Design review of an antibody Fv against a DprA winged helix domain-containing protein

The starting design is an antibody Fv that sits, through its heavy-chain loops, on a DprA winged helix domain-containing protein from Solirubrobacterales. Nothing here comes from an assay: structures and effects on binding are all computed predictions.

Target sequence: MSHSPSGRPAAALARPGVADLHVQRRRRVDTVVAALRGRDGRRMTGRELAACLQVPESEVRALLGLARAAGDVSVMGATPAGDLLYVATAVAPPLRTAS

Starting design: VH: QVQLVQSGAEVKKPGSSVKVSCKASGGTSPIKVFGWVRQAPGQGLEWVGSVNTILELPNYARKFQGRVTITADKSSNIAYMELTSLRFEDTAVYYCARLKYHQSPDSPENDSYSIDVWGQGTTVTVSS VL: QSALTQPPSASGSPGQSVTISCTGTYNDVGRYNGVSWYQQHAGKVPKLMIFEVSKRPSGVPDRFSGSKSGNTASLTVSGLQAEDEADYYCSSDIAGTVPAVFGGGTKLTVL

This is the structural model for those sequences.
């Protein structure tokens, strides 16, 4: 839904506050992790993810670094050219609900 | 096939704001990157900014930093450009664009965007 | 960012070749291959003619070609035709991490 109210920036400034920057970065990290999960366990390079997301590879590499440090992705091999292959870390299945 | 259809012309007073919309249709998938380019009367093309709709990641030309906000609604495939504190020199045609990202086989430094689809343009006139 | 410099005008006769230059710096044109060229007929929206220095999108005739040497990118229009009369803009970016900048435009006249 929404992030904590404590991160809301002032309306008069075009720049987000520090808490808002943290929330935005986390959402972008979560988006990259979700893109890997949408591949159903398929391994992807950072460059393949950059093409998929239509962003510069440097942005994806930064987000993958954060995701890896948080344990949300892992490296599962490399291409013959030495490019790292990423996969989303397994997430415990959610409880099955009737909804 | 993809068509970008923009909102109608606007006449605004100095110091006010304008919000231009751009709806994409006719494609097989949602647009990932929207851009905005303006052209003042008798002048050349000028980059305003872009938004990656997946990461919600904007990129603004330095000239417009602090006055422009570019957003998109992924579900409706609509992008918006809002320009505040309007001046007479903001009088221009504002084009919506689809940006296509190209990965170079040589090096990531040589990757780039190009504009492969243009909207019809929205005339914004700032007058007192 | 530095401005990209184009000649304000260029001309040629039908059947000839015309080259339009786009000069920047090492850090916007020389080092990177993010150069594009756009054609704009009077009263029309721009159209992509060349991207990544020298690549043509589908539907652009092969008489339009692009190249780069040092800090100058070039658009060459060979076999010049009356419909080539238009304004031409170069642009460059740095892997999408720096906003694109446009050249000032070149009015091409077919004599």
């Amino acid at each position: 839904m929404s992030h904590s109210p404590s991160g809301r920036p002032a309306a008069a400034l075009a720049r987000p506050g520090v808490a808002d920057l943290h929330v935005q970065r986390r959402r972008r990290v979560d988006t990259v992790v979700a893109a890997l999960r949408g591949r159903d366990g398929r391994r992807m390079t950072g460059r393949e993810l950059a093409a998929c997301l239509q962003v510069p590879e440097s942005e994806v590499r930064a987000l993958l670094g954060l995701a890896r440090a948080a344990g949300d992705v892992s490296v599962m091999g490399a291409t013959p050219a030495g490019d790292l292959l990423y996969v989303a870390t397994a997430v415990a299945p959610p409880l099955r609900t009737a909804s | 096939q993809v068509q970008l259809v923009q909102s109608g012309a606007e006449v605004k007073k100095p110091g006010s704001s304008v919000k231009v919309s751009c709806k994409a249709s006719g494609g097989t998938s949602p647009i990932k990157v929207f851009g905005w380019v303006r052209q003042a009367p008798g002048q050349g093309l000028e980059w305003v900014g872009s938004v990656n709709t997946i990461l919600e990641l904007p990129n603004y030309a330095r000239k417009f930093q602090g006055r422009v906000t570019i957003t998109a609604d992924k579900s409706s495939n609509i992008a918006y450009m809002e320009l505040t504190s309007l001046r007479f020199e903001d009088t221009a045609v504002y084009y919506c664009a689809r940006l296509k990202y190209h990965q170079s086989p040589d090096s990531p430094e040589n990757d780039s965007y190009s504009i492969d689809v243009w909207g019809q343009g929205t005339t914004v006139t700032v007058s007192s | 960012q530095s401005a990209l410099t184009q000649p304000p005008s260029a001309s040629g006769s039908p059947g000839q070749s015309v080259t339009i230059s786009c000069t920047g710096t090492y850090n916007d044109v020389g080092r990177y291959n993010g150069v594009s060229w756009y054609q704009q007929h009077a009263g029309k929206v721009p159209k992509l003619m060349i991207f990544e220095v020298s690549k043509r999108p589908s539907g652009v005739p092969d008489r339009f070609s692009g190249s780069k040497s040092g800090n100058t990118a070039s658009l060459t229009v060979s076999g010049l035709q009356a419909e080539d009369e238009a304004d031409y803009y170069c642009s460059s970016d740095i892997a999408g991490t720096v906003p694109a900048v446009f050249g000032g435009g070149t009015k091409l006249t077919v004599l």

Numbering is sequential along each chain, not by an antibody scheme. Binder residues are marked heavy or light, and unmarked residues are the target's.

The Fv gathers around the target loop Q54 to P56 and nearby helices. Heavy K32 in CDR-H1, heavy N52 in CDR-H2 and heavy Y113 in CDR-H3 hydrogen-bond to the backbone from C52 to Q54, while heavy Y101 lies along the loop. Heavy L55 rests against R28, T31, V55 and L63. Salt bridges join heavy E56 to R27 and heavy D111 to R47. This design begins as the current lead.

In this binder, heavy P58I, Y101E and S107P together are predicted to reduce binding sharply. Heavy Y101 covers Q54, V55 and P56 in the lead, whereas heavy P58 and heavy S107 only graze R28 and R47, respectively. The mutant has no reliable pose. A charge beside nonpolar V55 and P56 is a plausible cause, though the edits cannot be separated.

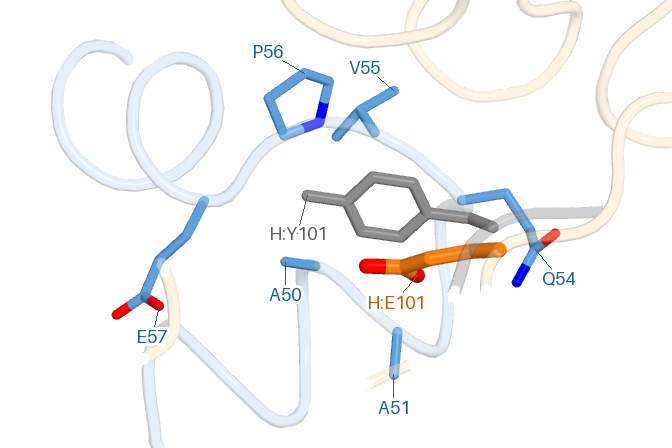
Heavy Y101E laid onto the lead's pose near Q54, V55 and P56, with the old side chain gray, the new one orange and target residues blue. These views use one predicted model apiece and draw its polar contacts as dashes; the description keeps to bonds found in a majority of the models.

For heavy V33G, L57Y and K100G, the computed result is a large loss of binding relative to the current lead. Heavy L57 sits against R28 and E59, and the other two residues brush Q54. No dependable complex emerges; the glycines may loosen their loops, or the tyrosine may crowd its site.

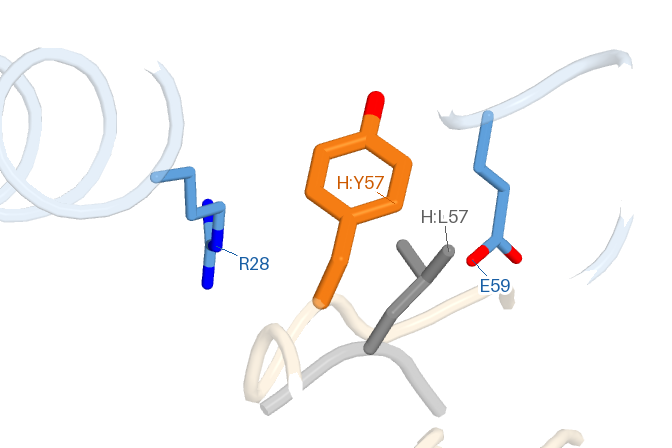
Heavy L57Y beside R28 and E59.

The mutant with heavy E56Y and D111E looks, as modelled, like neither a better nor a worse binder than the current lead, which stays. Both salt bridges go: heavy Y56 leans on R27 instead, and heavy E111 leaves R47 for P56 and the E57 backbone. Either the bridges contribute little or new contacts compensate.

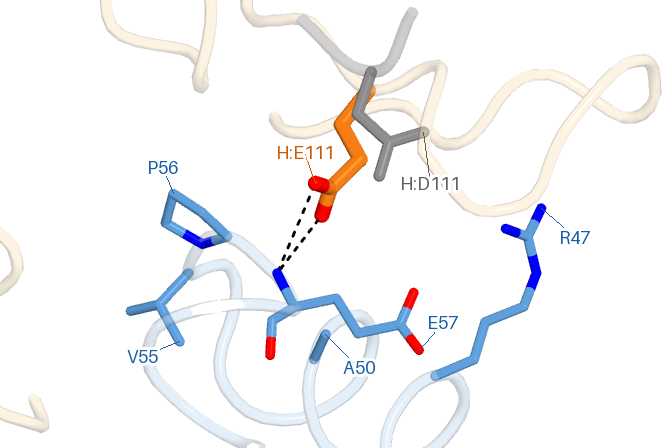
Heavy D111E among R47, P56 and E57.

With heavy Y101K, P108L and D111S, affinity is estimated to be far lower than the current lead's. These CDR-H3 edits replace the ring along the target loop, the proline against E57 and the acid paired with R47. With no trustworthy pose, the loss cannot be apportioned.

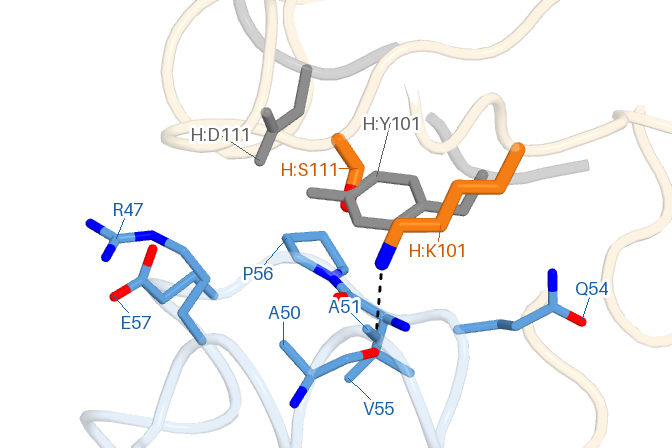
Heavy Y101K and D111S with R47 and Q54 to E57.

Heavy K32S with Y101R is predicted to weaken binding greatly, and the mutant cannot be placed with confidence. Serine is probably too short to keep the lysine's hydrogen bond to the C52 backbone, and arginine would bring charge to V55 and P56.

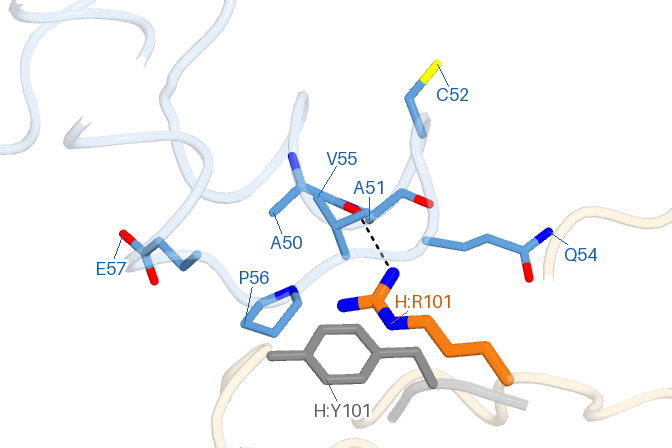
Heavy Y101R near Q54, V55 and P56.

When binding is computed for heavy K32M with Y101L, the result is a gain over the current lead. Methionine gives up the bond to C52 and lies against L53 as well as Q54. Leucine keeps the backbone hydrogen bond and contact with Q54, though it loses V55 and P56. Nonpolar contact with L53 may explain the gain, but neither edit is tested alone. Both carry forward.

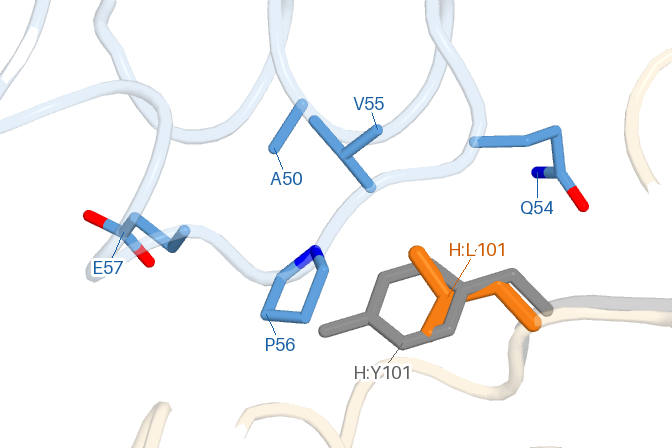
Heavy Y101L alongside Q54 to P56.

The mutant with heavy M32K and L55Y looks like a much worse binder than the current lead in the prediction. It removes the methionine from L53 and puts a larger ring where leucine meets R28, T31 and V55. No reliable pose shows which change matters.

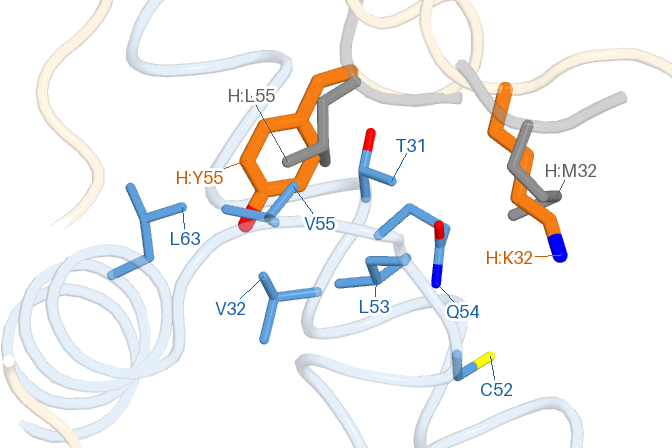
Heavy L55Y and M32K with T31, L53, Q54 and V55.

For heavy M32N with Q103W, estimated affinity is far below the current lead's, and the placement is uncertain. Asparagine offers L53 less nonpolar surface. Heavy Q103 fits against R47 and A51 and hydrogen-bonds to the R47 backbone, an arrangement that bulky tryptophan may disrupt.

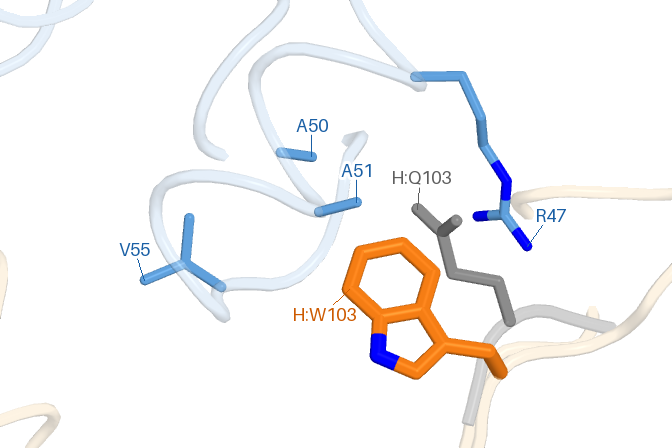
Heavy Q103W near R47, A50 and A51.

In this binder, heavy N52H, I54L and L55Y are predicted to boost binding. Histidine keeps the hydrogen bond to the L53 backbone but drops the one to Q54, and heavy position 54 moves from L53 to T31. Tyrosine retains contact with R28, T31 and V55, adding a hydrogen bond to E59 and a backbone one to R27. Elsewhere, heavy L101 reaches V55 and P56, while heavy D111 loses its R47 bridge. Since heavy L55Y also appears in an earlier loss, its effect may depend on the accompanying edits. All three carry forward.

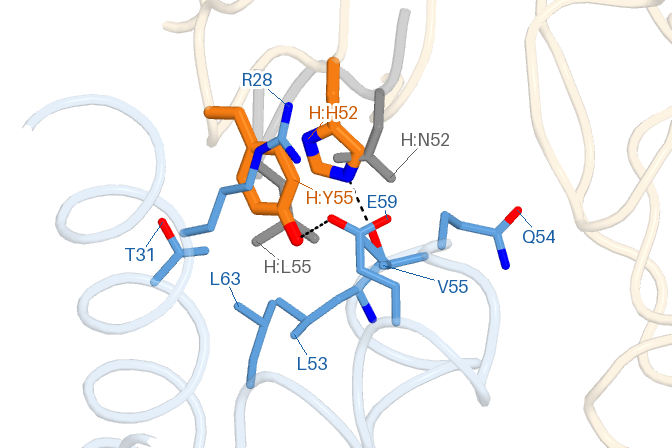
Heavy L55Y and N52H with R28, T31, L53 and E59.

For heavy Y55L with light T97D, computed binding is on a par with the current lead, which stays. The pose shifts, and leucine still meets R28, T31 and V55 without the E59 bond. Light position 97 makes no lasting contact before or after. This suggests that packing at heavy position 55 matters more than the hydroxyl.

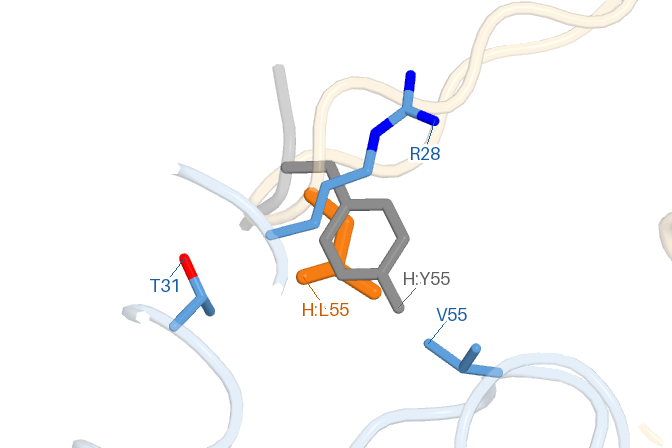
Heavy Y55L near R28, T31 and V55, with the old binder laid onto the new pose.

The mutant with light V98R and P99S looks, as modelled, like a better binder than the current lead. Neither original CDR-L3 residue holds a steady contact. In a shifted pose, the arginine forms a salt bridge with E59 despite the nearby positive R28, while the serine stays off the target. The bridge is the likelier contributor, though losing proline could reshape the loop. Both edits carry forward.

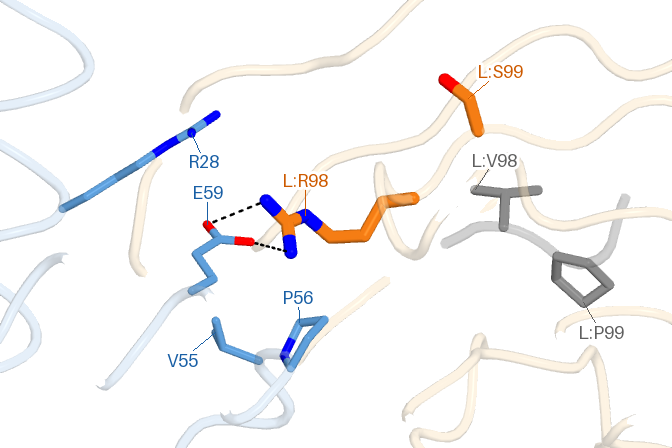
Light V98R and P99S with R28 and E59.

With heavy V33T and L57I, affinity is estimated to be close to the current lead's, and neither edit is kept. Threonine grazes Q54 just as valine does. Isoleucine preserves leucine's contacts with Q24 and R27 and adds R28. Such conservative swaps seem to change the fit little.

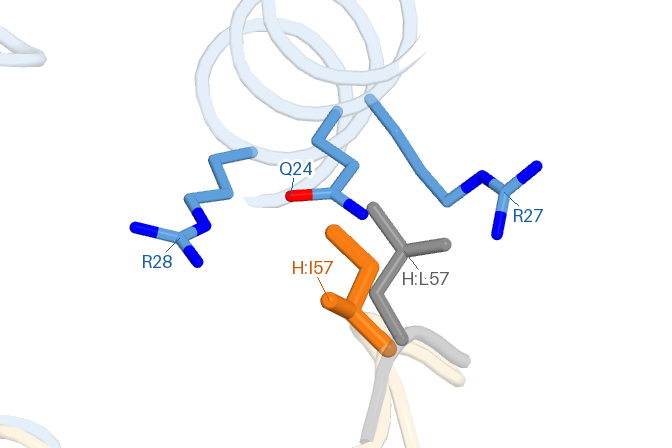
Heavy L57I beside Q24, R27 and R28.

Heavy H52F with Q103M is predicted to reduce binding severely, leaving no credible pose. The lead's side chains hydrogen-bond to the backbone at L53 and R47, respectively. Neither replacement can donate such a bond, which may explain the loss.

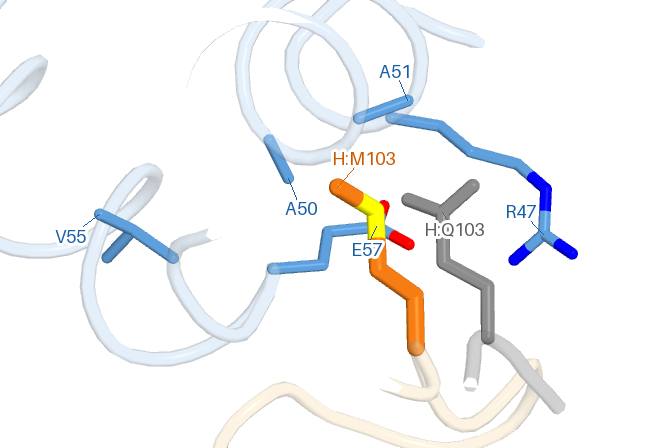
Heavy Q103M laid onto the lead's pose near R47 and A51.

Binding computed for heavy Y55S with L57P shows a large loss relative to the current lead. Serine would cover much less of R28, T31 and V55, and proline may distort CDR-H2 where leucine meets Q24 and R27. Both readings are tentative, as the pose is unresolved.

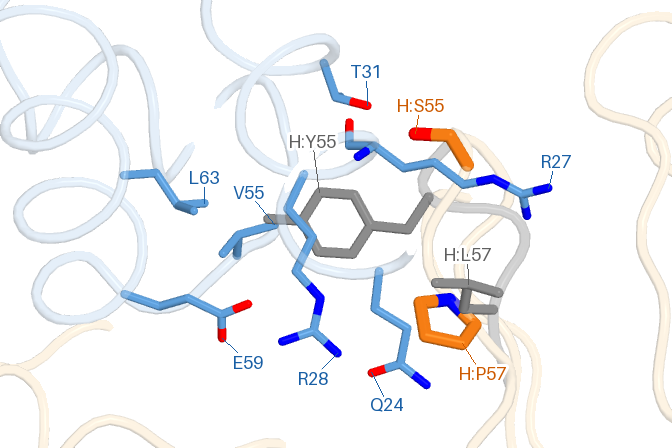
Heavy Y55S and L57P laid onto the lead's pose near Q24, R27, R28 and T31.

The mutant with heavy D111S and light R98Q looks like a far worse binder than the current lead in the prediction. The aspartate touches P56 and bonds to the E57 backbone, despite their like charges. In the shifted pose, serine only skims P56, and neutral glutamine loses the E59 bridge. Either loss could matter.

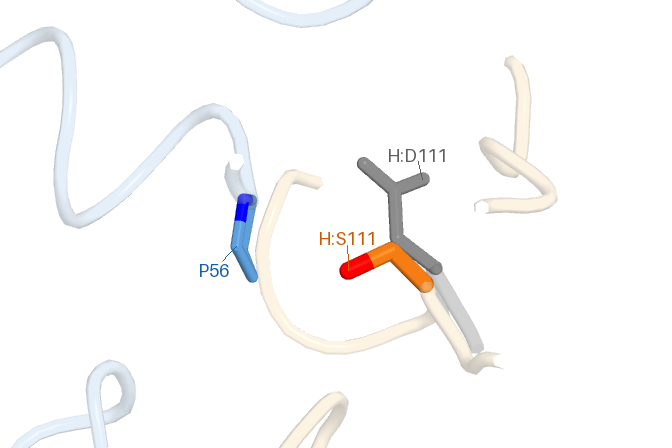
Heavy D111S near P56, with the old binder laid onto the new pose.

For heavy H52N with light R98V, estimated affinity is much lower than the current lead's. Both edits restore starting residues, and the pose shifts. Asparagine bonds to the backbone at L53 and again at Q54 but leaves V55, while valine trades the E59 bridge for a faint touch on P56. This again suggests a role for light R98, without isolating it.

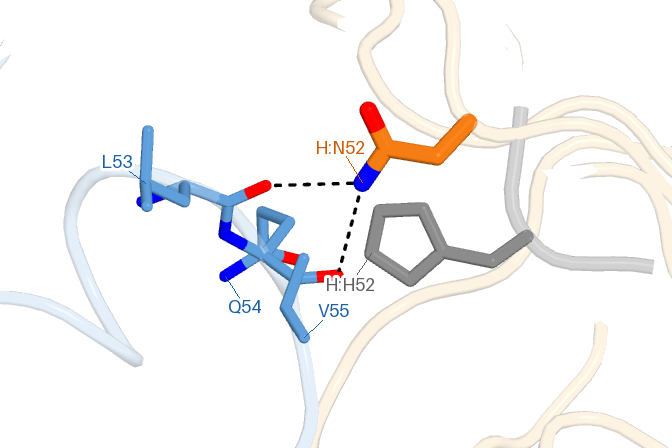
Heavy H52N beside L53, Q54 and V55.

In this binder, heavy M32Y with L101Q is predicted to cut binding steeply, and no dependable pose results. Tyrosine may be too bulky for methionine's place against L53 and Q54, and polar glutamine may suit V55 and P56 less well than leucine.

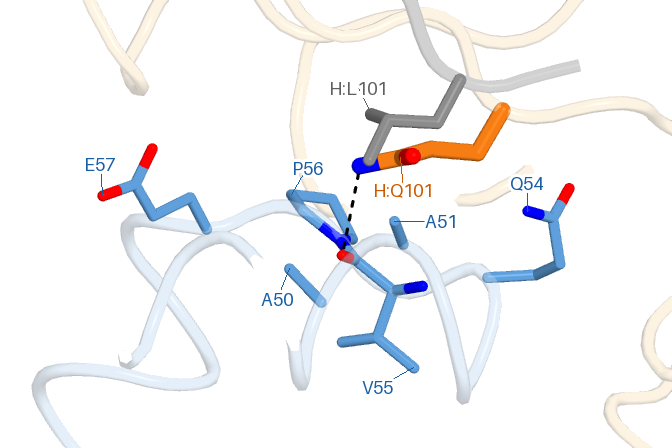
Heavy L101Q near Q54, V55 and P56.

The best design overall carries heavy K32M, N52H, I54L, L55Y and Y101L with light V98R and P99S. It is predicted to bind far better than the start, with a confidently modelled interface.

Final design: VH: QVQLVQSGAEVKKPGSSVKVSCKASGGTSPIMVFGWVRQAPGQGLEWVGSVHTLYELPNYARKFQGRVTITADKSSNIAYMELTSLRFEDTAVYYCARLKLHQSPDSPENDSYSIDVWGQGTTVTVSS VL: QSALTQPPSASGSPGQSVTISCTGTYNDVGRYNGVSWYQQHAGKVPKLMIFEVSKRPSGVPDRFSGSKSGNTASLTVSGLQAEDEADYYCSSDIAGTRSAVFGGGTKLTVL

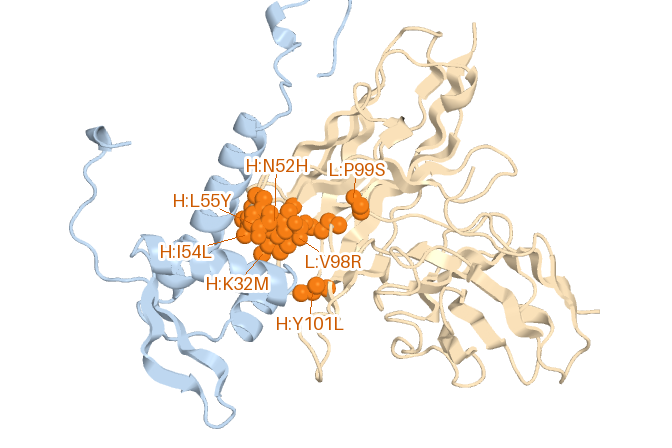
The whole final complex, with the target pale blue, the binder pale orange and side chains that differ from the start as orange spheres.

The predictions favor a binder that covers L53 to P56 with nonpolar side chains while hydrogen-bonding to the target's backbone, although every preference comes from combined edits. That means methionine at heavy 32, leucine at heavy 101, and donors such as heavy H52, heavy Q103 and the unedited heavy Y113. Along the helix from Q24 to T31, they favor leucine at heavy 54, tyrosine or leucine at heavy 55, and leucine or isoleucine at heavy 57. They also favor arginine at light 98 facing E59 and an acidic residue at heavy 111, whereas the starting salt bridges to R27 and R47 appear replaceable. The changes to avoid, each seen only in large predicted losses, are charge or glutamine at heavy 101, nonpolar replacements at heavy 52 and 103, serine at heavy 55 or 111, new glycines or prolines in the heavy loops, and removal of light R98.